Designing a minibinder for a DUF4489 domain-containing protein

The starting design is a 72-residue minibinder that lays two of its strands against the target, a DUF4489 domain-containing protein from Bacillota. All structures and binding changes here are computed predictions, not measurements.

Target: MDRVRIDTTNLKRPVVKLDFSSLIIFEAEDEEGGEHEVEVNLLFKLIRISKGEKEVIRCWSYLYEIDVENNINELEVEMKQPFTVTFCDKPCSTVCEYIMVVEGIDFEGEFDELRVVYPTLTAIAQSHC

Starting design: MLLAYAEAKKGNFIFYAEDDFGELRIKKKKGELIVKLITEDDIYTFEIKEKDGKLYLRYRRNGEEEEFEYKN

Co-folded model of the target and the binder:
Amino acid sequence: MDRVRIDTTNLKRPVVKLDFSSLIIFEAEDEEGGEHEVEVNLLFKLIRISKGEKEVIRCWSYLYEIDVENNINELEVEMKQPFTVTFCDKPCSTVCEYIMVVEGIDFEGEFDELRVVYPTLTAIAQSHC
Amino acid sequence: MLLAYAEAKKGNFIFYAEDDFGELRIKKKKGELIVKLITEDDIYTFEIKEKDGKLYLRYRRNGEEEEFEYKN
Repeated sequence: MDRVRIDTTNLKRPVVKLDFSSLIIFEAEDEEGGEHEVEVNLLFKLIRISKGEKEVIRCWSYLYEIDVENNINELEVEMKQPFTVTFCDKPCSTVCEYIMVVEGIDFEGEFDELRVVYPTLTAIAQSHC
Repeated sequence: MLLAYAEAKKGNFIFYAEDDFGELRIKKKKGELIVKLITEDDIYTFEIKEKDGKLYLRYRRNGEEEEFEYKN
């Protein structure tokens, strides 16, 4: 989704604060009566790359679920939700690259749109004395 | 340095994508899952469907297509 590179060479016992933000948009419409079940599950993985090695250092799950029974024909759902997470890393190497990736892990039912837009990964490093 | 793939298994789909400026867009209708990864330069489309108890994955990059059968 996004990536950032950080160089901590001139820092003592560096701490790297990582922030990821995005907007999640969901739309579903069903014009038929009966049960409406939708589940979407996204797994966001923060990966650190240093010295050519990749390591997943943190994961977050985004789960959105609708379970509605109605005897009237129409379901219309429209949702826009900020998704933001933060993590503090203590890297062993002086030069690191961080990548936020997304994995779709569960999709039940029917929906018109699930979007992850404006993904932004930022990093701030400082000495930790 | 985009890395993307999709995997289909019983009742669930797994995809993985890396990019500096990516938009992810997913749609599921009529038993077909369509995943688009939209980057600055490229659009990656993964289409996953079930037919006769078999899973099929179609991959496109800016309009070029490959189709292959996937089994769990």

The binder's second strand lies along target residues Val101 to Phe107. Its third strand pairs with the target's backbone at Phe111, Leu114 and Val116, and the loop between them sits near the target's N-terminus. Each trial edits the best binder so far, called the template.

1. Problem: Binder Phe15 rests on target Gly104 and Phe107, Asp19 grazes the target's N-terminus, and Leu24 lies against target Met1, Val102 and Val116. Do leucine in place of Phe15, asparagine in place of Asp19 and arginine in place of Leu24 do anything to predicted binding? Solution: Yes, they weaken it greatly, and no reliable pose emerges. Putting a charge among nonpolar neighbours at position 24 is one plausible cause. The template stays.

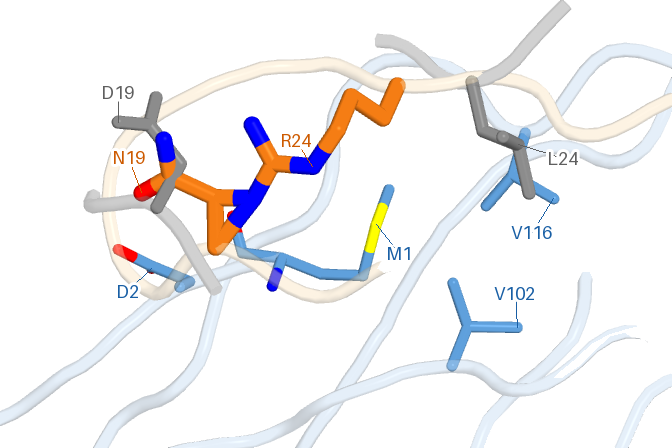
Arginine in place of Leu24 and asparagine in place of Asp19, overlaid on the template's pose near target Met1, Asp2, Val102 and Val116, with old side chains gray, new ones orange and target residues blue. These views use one predicted model apiece and draw its polar contacts as dashes; the discussion ignores those that don't recur across predictions.

2. Problem: Binder Leu24 occupies that nonpolar patch, Lys29 forms a salt bridge with target Asp112, and Leu33 touches target Phe107. Is predicted binding gained or reduced with tyrosine in place of both Leu24 and Leu33, and leucine in place of Lys29? Solution: Sharply reduced, with no dependable placement. The rings may be too bulky for these sites. The edits are dropped.

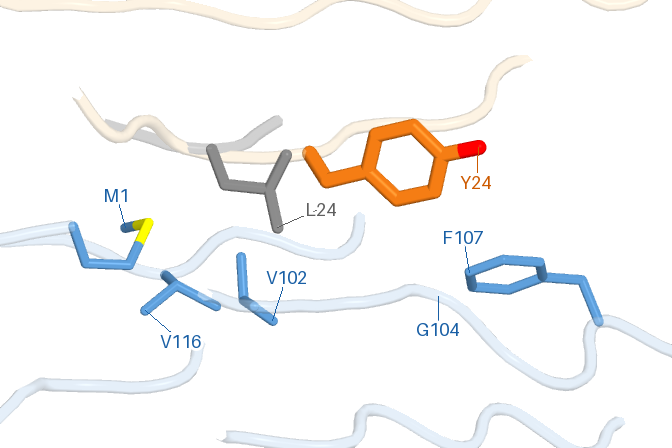
Tyrosine in place of Leu24, overlaid on the template's pose near target Met1, Val102, Phe107 and Val116.

3. Problem: Binder Ile14 touches target Glu103, and Glu23 pairs with target Arg115. Is predicted binding worse or better with alanine in place of Ile14 and aspartate in place of Glu23? Solution: Worse, so the template stays. Ala14 touches target Ile105 instead. Asp23 keeps contact with target Val117 but loses the salt bridge, probably through shorter reach, though that alone need not explain the decline.

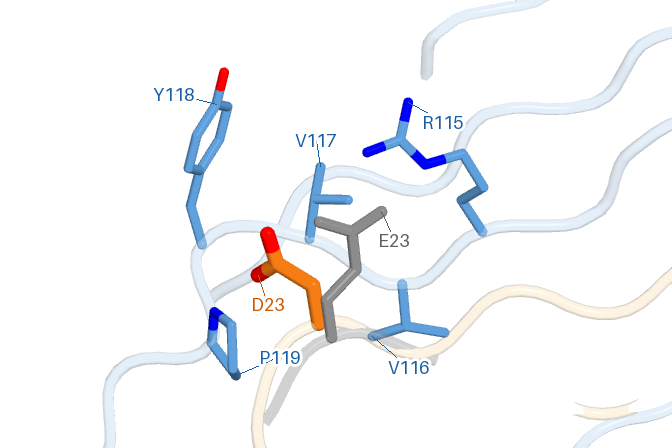
Aspartate in place of Glu23, beside target Arg115 and Val117.

4. Problem: Binder Glu23 pairs with target Arg115, while Lys28 lies against target Phe107 and Phe111 and hydrogen-bonds to the Phe107 backbone. Predict the consequence for target engagement of methionine in place of Glu23 and arginine in place of Lys28. Solution: Probably much weaker engagement, with the pose left uncertain. Methionine cannot pair with a charge, and arginine's broad tip may fit less well than lysine's. Neither is kept.

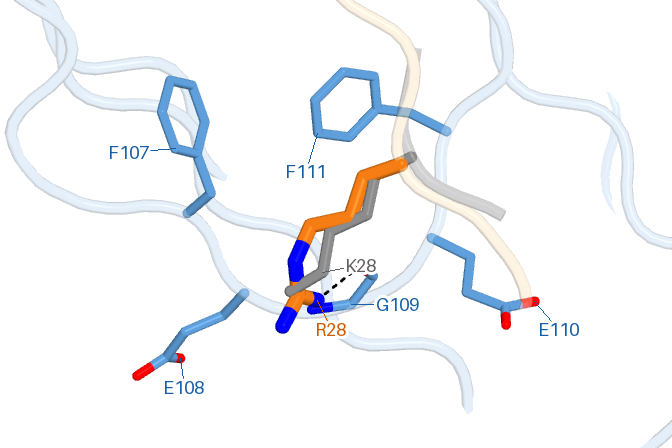
Arginine in place of Lys28, with target Phe107 through Phe111.

5. Problem: Binder Glu18 forms a salt bridge with target Lys54, and Arg25 lies against the like-charged target Arg115. With aspartate in place of Glu18 and histidine in place of Arg25, is the variant predicted to bind more tightly or more loosely? Solution: Neither; it roughly matches the template, which stays. Asp18 has no stable contact and binder Glu23 loses its salt bridge, but His25 hydrogen-bonds to target Arg115. Losses and gains may cancel.

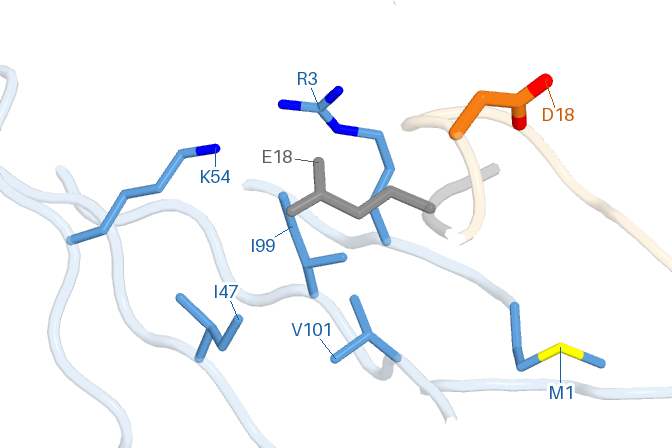
Aspartate in place of Glu18, near target Lys54, Ile99 and Val101.

6. Problem: Binder Gly22 makes a backbone hydrogen bond with target Met1, and Phe46 has no lasting target contact. Determine whether aspartate in place of Gly22 with leucine in place of Phe46 retains, exceeds or falls short of the template's predicted binding. Solution: It exceeds it and becomes the template. Asp22 bonds to the backbone of target Met1, Leu46 stays off the interface, and binder Phe21 now settles against target Val102 and Pro119. Replacing a flexible glycine may steady the neighbouring loop.

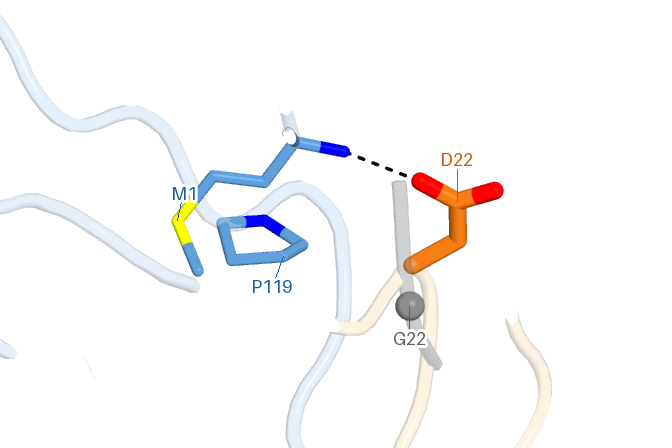
Aspartate in place of Gly22, near target Met1 and Pro119.

7. Problem: Binder Tyr16 now touches target Glu103, Asp19 pairs with target Arg3, and Asp20 skims the target's N-terminus. Do arginine in place of Tyr16, glutamate in place of Asp19 and proline in place of Asp20 do anything to predicted binding? Solution: Yes, they strengthen it, and all are carried forward. Arg16 forms a salt bridge with target Glu103 despite the nearby target Lys45. Pro20 rests on target Met1 and Ile99, while Glu19 only grazes target Val101. Charge pairing and a stiffer loop could both contribute.

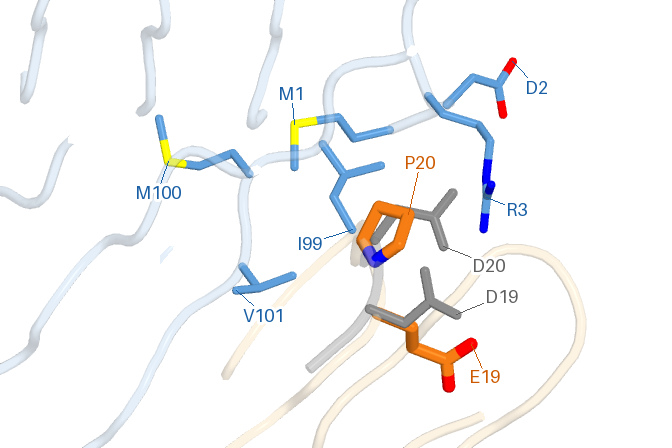
Proline in place of Asp20 and glutamate in place of Asp19, near target Met1, Arg3, Ile99 and Val101.

8. Problem: Binder Glu18 now only brushes target Lys54 and Val101, and Lys29 pairs with target Asp112. Is predicted binding gained or reduced with aspartate in place of Glu18 and arginine in place of Lys29? Solution: Neither; it is about unchanged, and the template stays. Asp18 remains peripheral. Arg29 pairs with target Glu110 as well as Asp112, but binder Phe21 loses its backbone bond to target Met1, perhaps offsetting that.

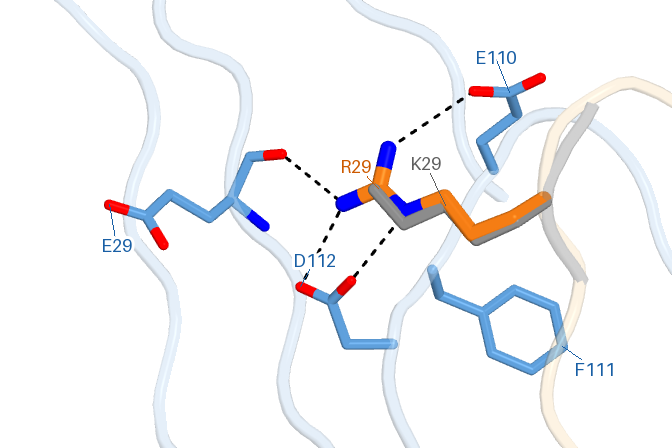
Arginine in place of Lys29, near target Glu110 and Asp112.

9. Problem: Binder Asn12 and Ile14 sit loosely along target Glu103 to Glu108, and Lys29 pairs with target Asp112. Is predicted binding worse or better with lysine in place of Asn12, serine in place of Ile14 and arginine in place of Lys29? Solution: Better, making this the template. Lys12 lies against target Asp106, Ser14 hydrogen-bonds to it, and binder Phe13 gains backbone bonds to target Asp106 and Phe107. Arg29 hardly meets the target, so the closer pairing along the second strand is the likelier source.

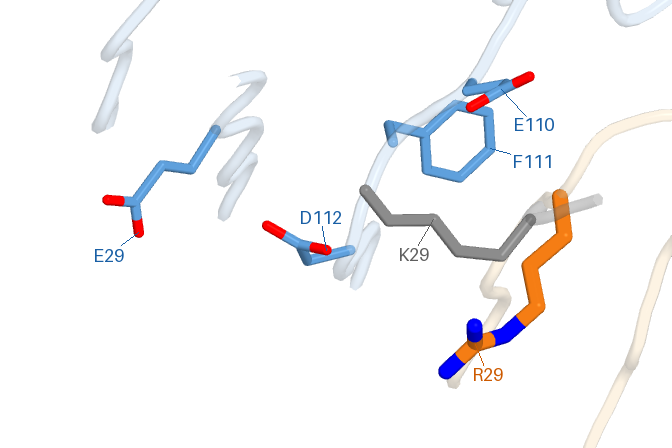
Arginine in place of Lys29, with target Glu110, Phe111 and Asp112.

10. Problem: Binder Glu50, Glu64 and Asn72 make no stable target contact. Predict the consequence for engagement of lysine in place of Glu50, valine in place of Glu64 and isoleucine in place of Asn72. Solution: Probably weaker engagement, so the template stays. The new residues also lie off the interface, yet binder Ser14 loses its bonds to target Asp106. The contacts do not explain this distant effect.

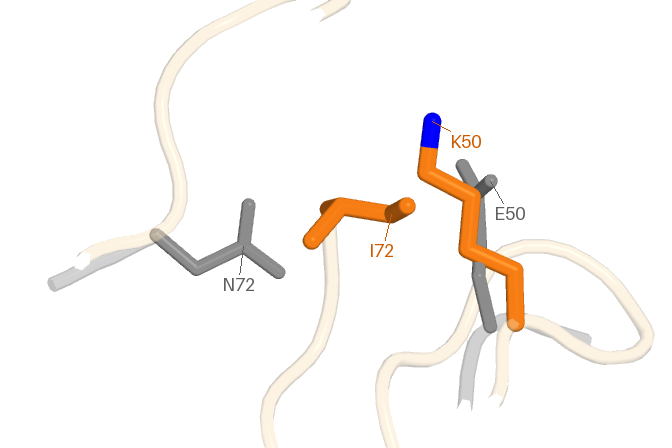
Lysine in place of Glu50 and isoleucine in place of Asn72, with no target residue close enough to draw.

11. Problem: Binder Phe15 and Ala17 make backbone bonds with target Gly104 and Val102, and Arg16 touches target Glu103. With serine in place of Phe15, glutamine in place of Arg16 and tyrosine in place of Ala17, is the predicted binding tighter or looser? Solution: Far looser, and the edits are discarded. All three positions lose their hold, and binder Phe13 loses its backbone bonds too. Removing one ring and adding another nearby probably disrupts the strand pairing.

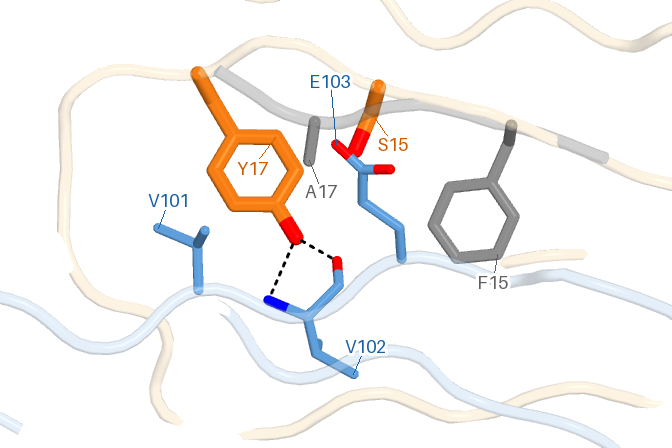
Serine in place of Phe15 and tyrosine in place of Ala17, with the template overlaid on the new pose near target Val101, Val102 and Glu103.

12. Problem: Binder Phe21 and Leu24 both lie against target Val102 and Val116, and Glu40 is near the like-charged target Asp2. Determine whether leucine in place of Phe21, aspartate in place of Leu24 and alanine in place of Glu40 retain, exceed or fall short of the template's predicted binding. Solution: They fall far short, with no trustworthy pose. A smaller residue and a buried charge likely spoil the nonpolar patch. The template stays.

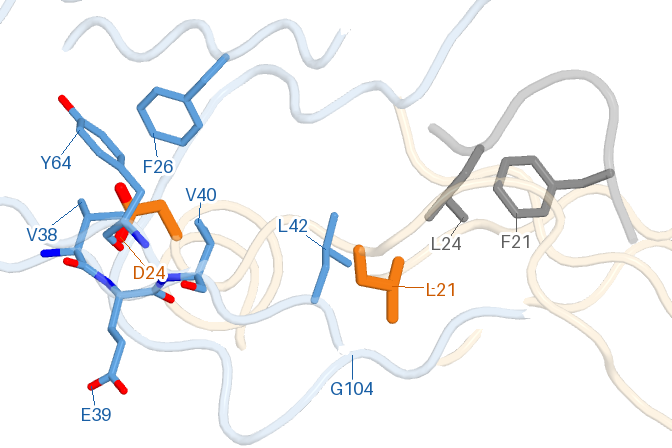
Leucine in place of Phe21 and aspartate in place of Leu24, overlaid on the template's pose near target Phe26, Val40, Leu42 and Tyr64.

13. Problem: Binder Phe15 rests on target Gly104, Glu23 pairs with target Arg115, and Lys28 runs along target Phe107 to Phe111. Do tryptophan in place of Phe15, leucine in place of Glu23 and arginine in place of Lys28 do anything to predicted binding? Solution: Yes, they weaken it greatly and are dropped. Trp15 touches more of the target, including Leu42 and Phe107, but Leu23 makes no salt bridge, Arg28 covers less of the loop, and binder Phe13 loses its backbone bonds. The larger ring may wedge the strands apart.

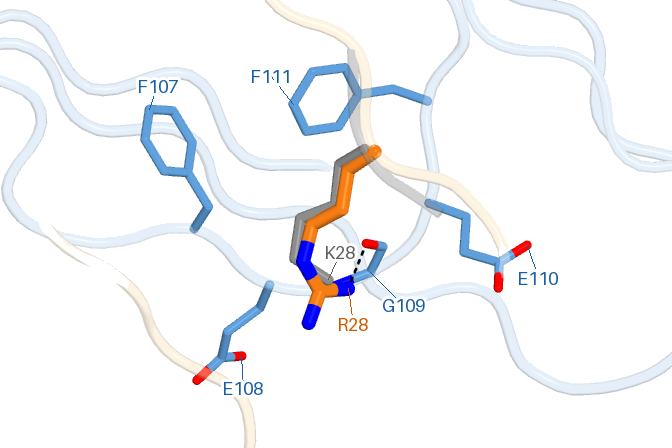
Arginine in place of Lys28, beside target Phe107 through Phe111.

14. Problem: Binder Glu7 is off the interface, and Arg25 lies against target Arg115. Is predicted binding gained or reduced with asparagine in place of Glu7 and threonine in place of Arg25? Solution: Reduced, so the template stays. Asn7 makes no contact and Thr25 still touches target Arg115, while binder Lys28 slips from target Glu108 and Gly109. Removing a like-charge pair might seem helpful, and the contacts offer no clear reason for the decline.

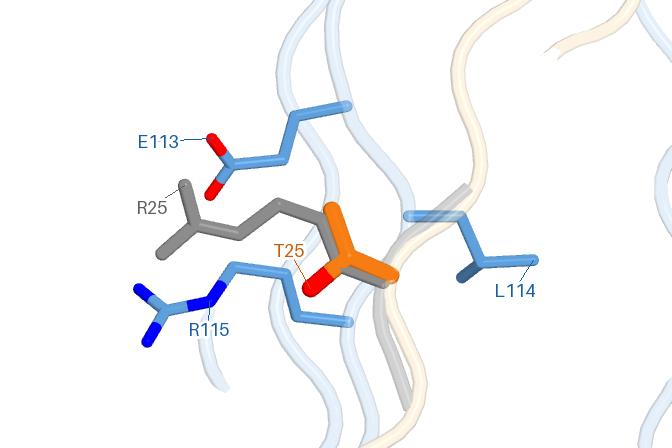
Threonine in place of Arg25, near target Glu113, Leu114 and Arg115.

15. Problem: Binder Phe15 rests on target Gly104, Lys28 hydrogen-bonds to the backbone of target Gly109, and Lys30 brushes target Glu110. Is predicted binding worse or better with threonine in place of Phe15, leucine in place of Lys28 and arginine in place of Lys30? Solution: Worse, and none is kept. Thr15 holds its backbone bond and touches target Phe107, and the Arg30 backbone bonds to target Glu110. Leu28 retains only target Phe111, probably because it lacks lysine's reach and hydrogen-bonding tip.

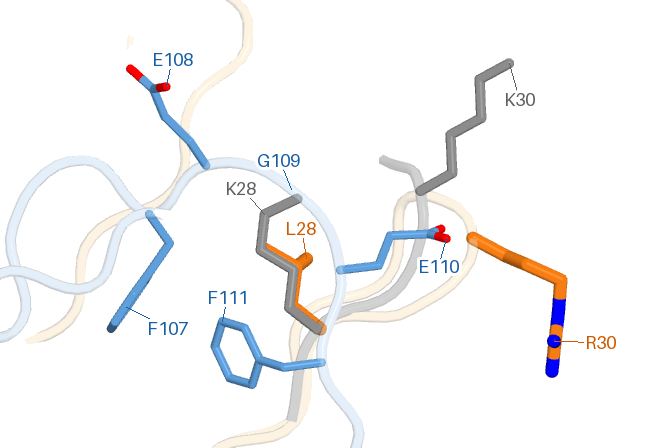
Leucine in place of Lys28 and arginine in place of Lys30, near target Phe107 through Phe111.

16. Problem: Binder Lys12 touches target Asp106, Phe13 makes backbone bonds with target Asp106 and Phe107, and Arg25 lies against target Arg115. Predict the consequence for engagement of arginine in place of Lys12, asparagine in place of Phe13 and isoleucine in place of Arg25. Solution: Probably weaker engagement, so the template stays. Arg12 gains a salt bridge with target Asp106 and Ile25 still touches target Arg115, but Asn13 and Ser14 lose their hydrogen bonds to the target. Asparagine, a poor strand former, may loosen the pairing.

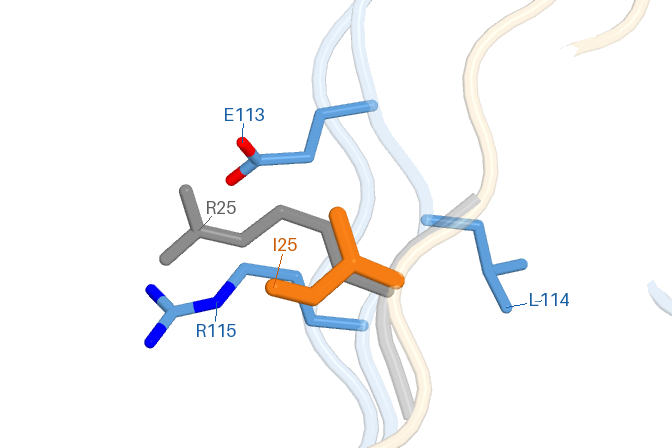
Isoleucine in place of Arg25, near target Glu113, Leu114 and Arg115.

The best design is the template from trial 9, which also carries the edits of trials 6 and 7. It is predicted to bind far better than the start, with a confidently modelled interface.

Final design: MLLAYAEAKKGKFSFRAEEPFDELRIKKRKGELIVKLITEDDIYTLEIKEKDGKLYLRYRRNGEEEEFEYKN

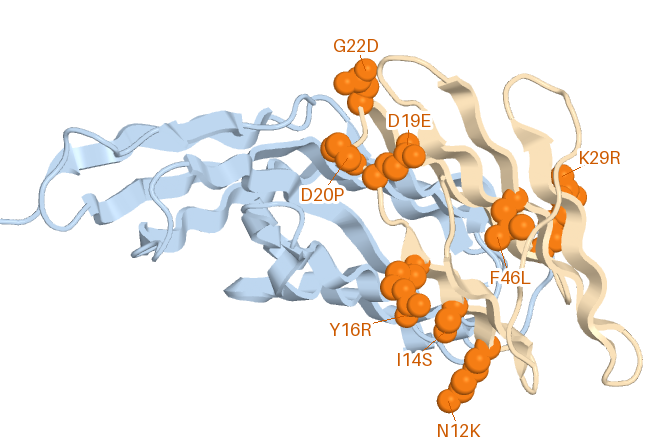
The whole final complex, with the target pale blue, the binder pale orange and side chains that differ from the start as orange spheres.

Because every trial combines edits, preferences at single positions are inferences. The predictions favor backbone pairing on two fronts: binder residues 13 to 17 along target Val102 to Phe107, and binder residues 24 to 28 along target Phe111 to Val116. Nonpolar side chains support this pairing, with binder Phe15 on target Gly104, Phe21 and Leu24 on target Val102 and Val116, and Ile26 on target Phe107, Phe111 and Leu114.

Around that core, the predictions favor a small hydrogen-bonding residue such as Ser14 by target Asp106, Arg16 by target Glu103, Glu23 opposite target Arg115, and slender Lys28 along the target's Phe107 to Phe111 loop. Pro20 and Asp22 appear to suit the turn near target Met1. Changes to avoid are charge or extra bulk at binder position 24, resizing Phe15, replacing Lys28 or Glu23, and trading backbone pairing for an extra salt bridge.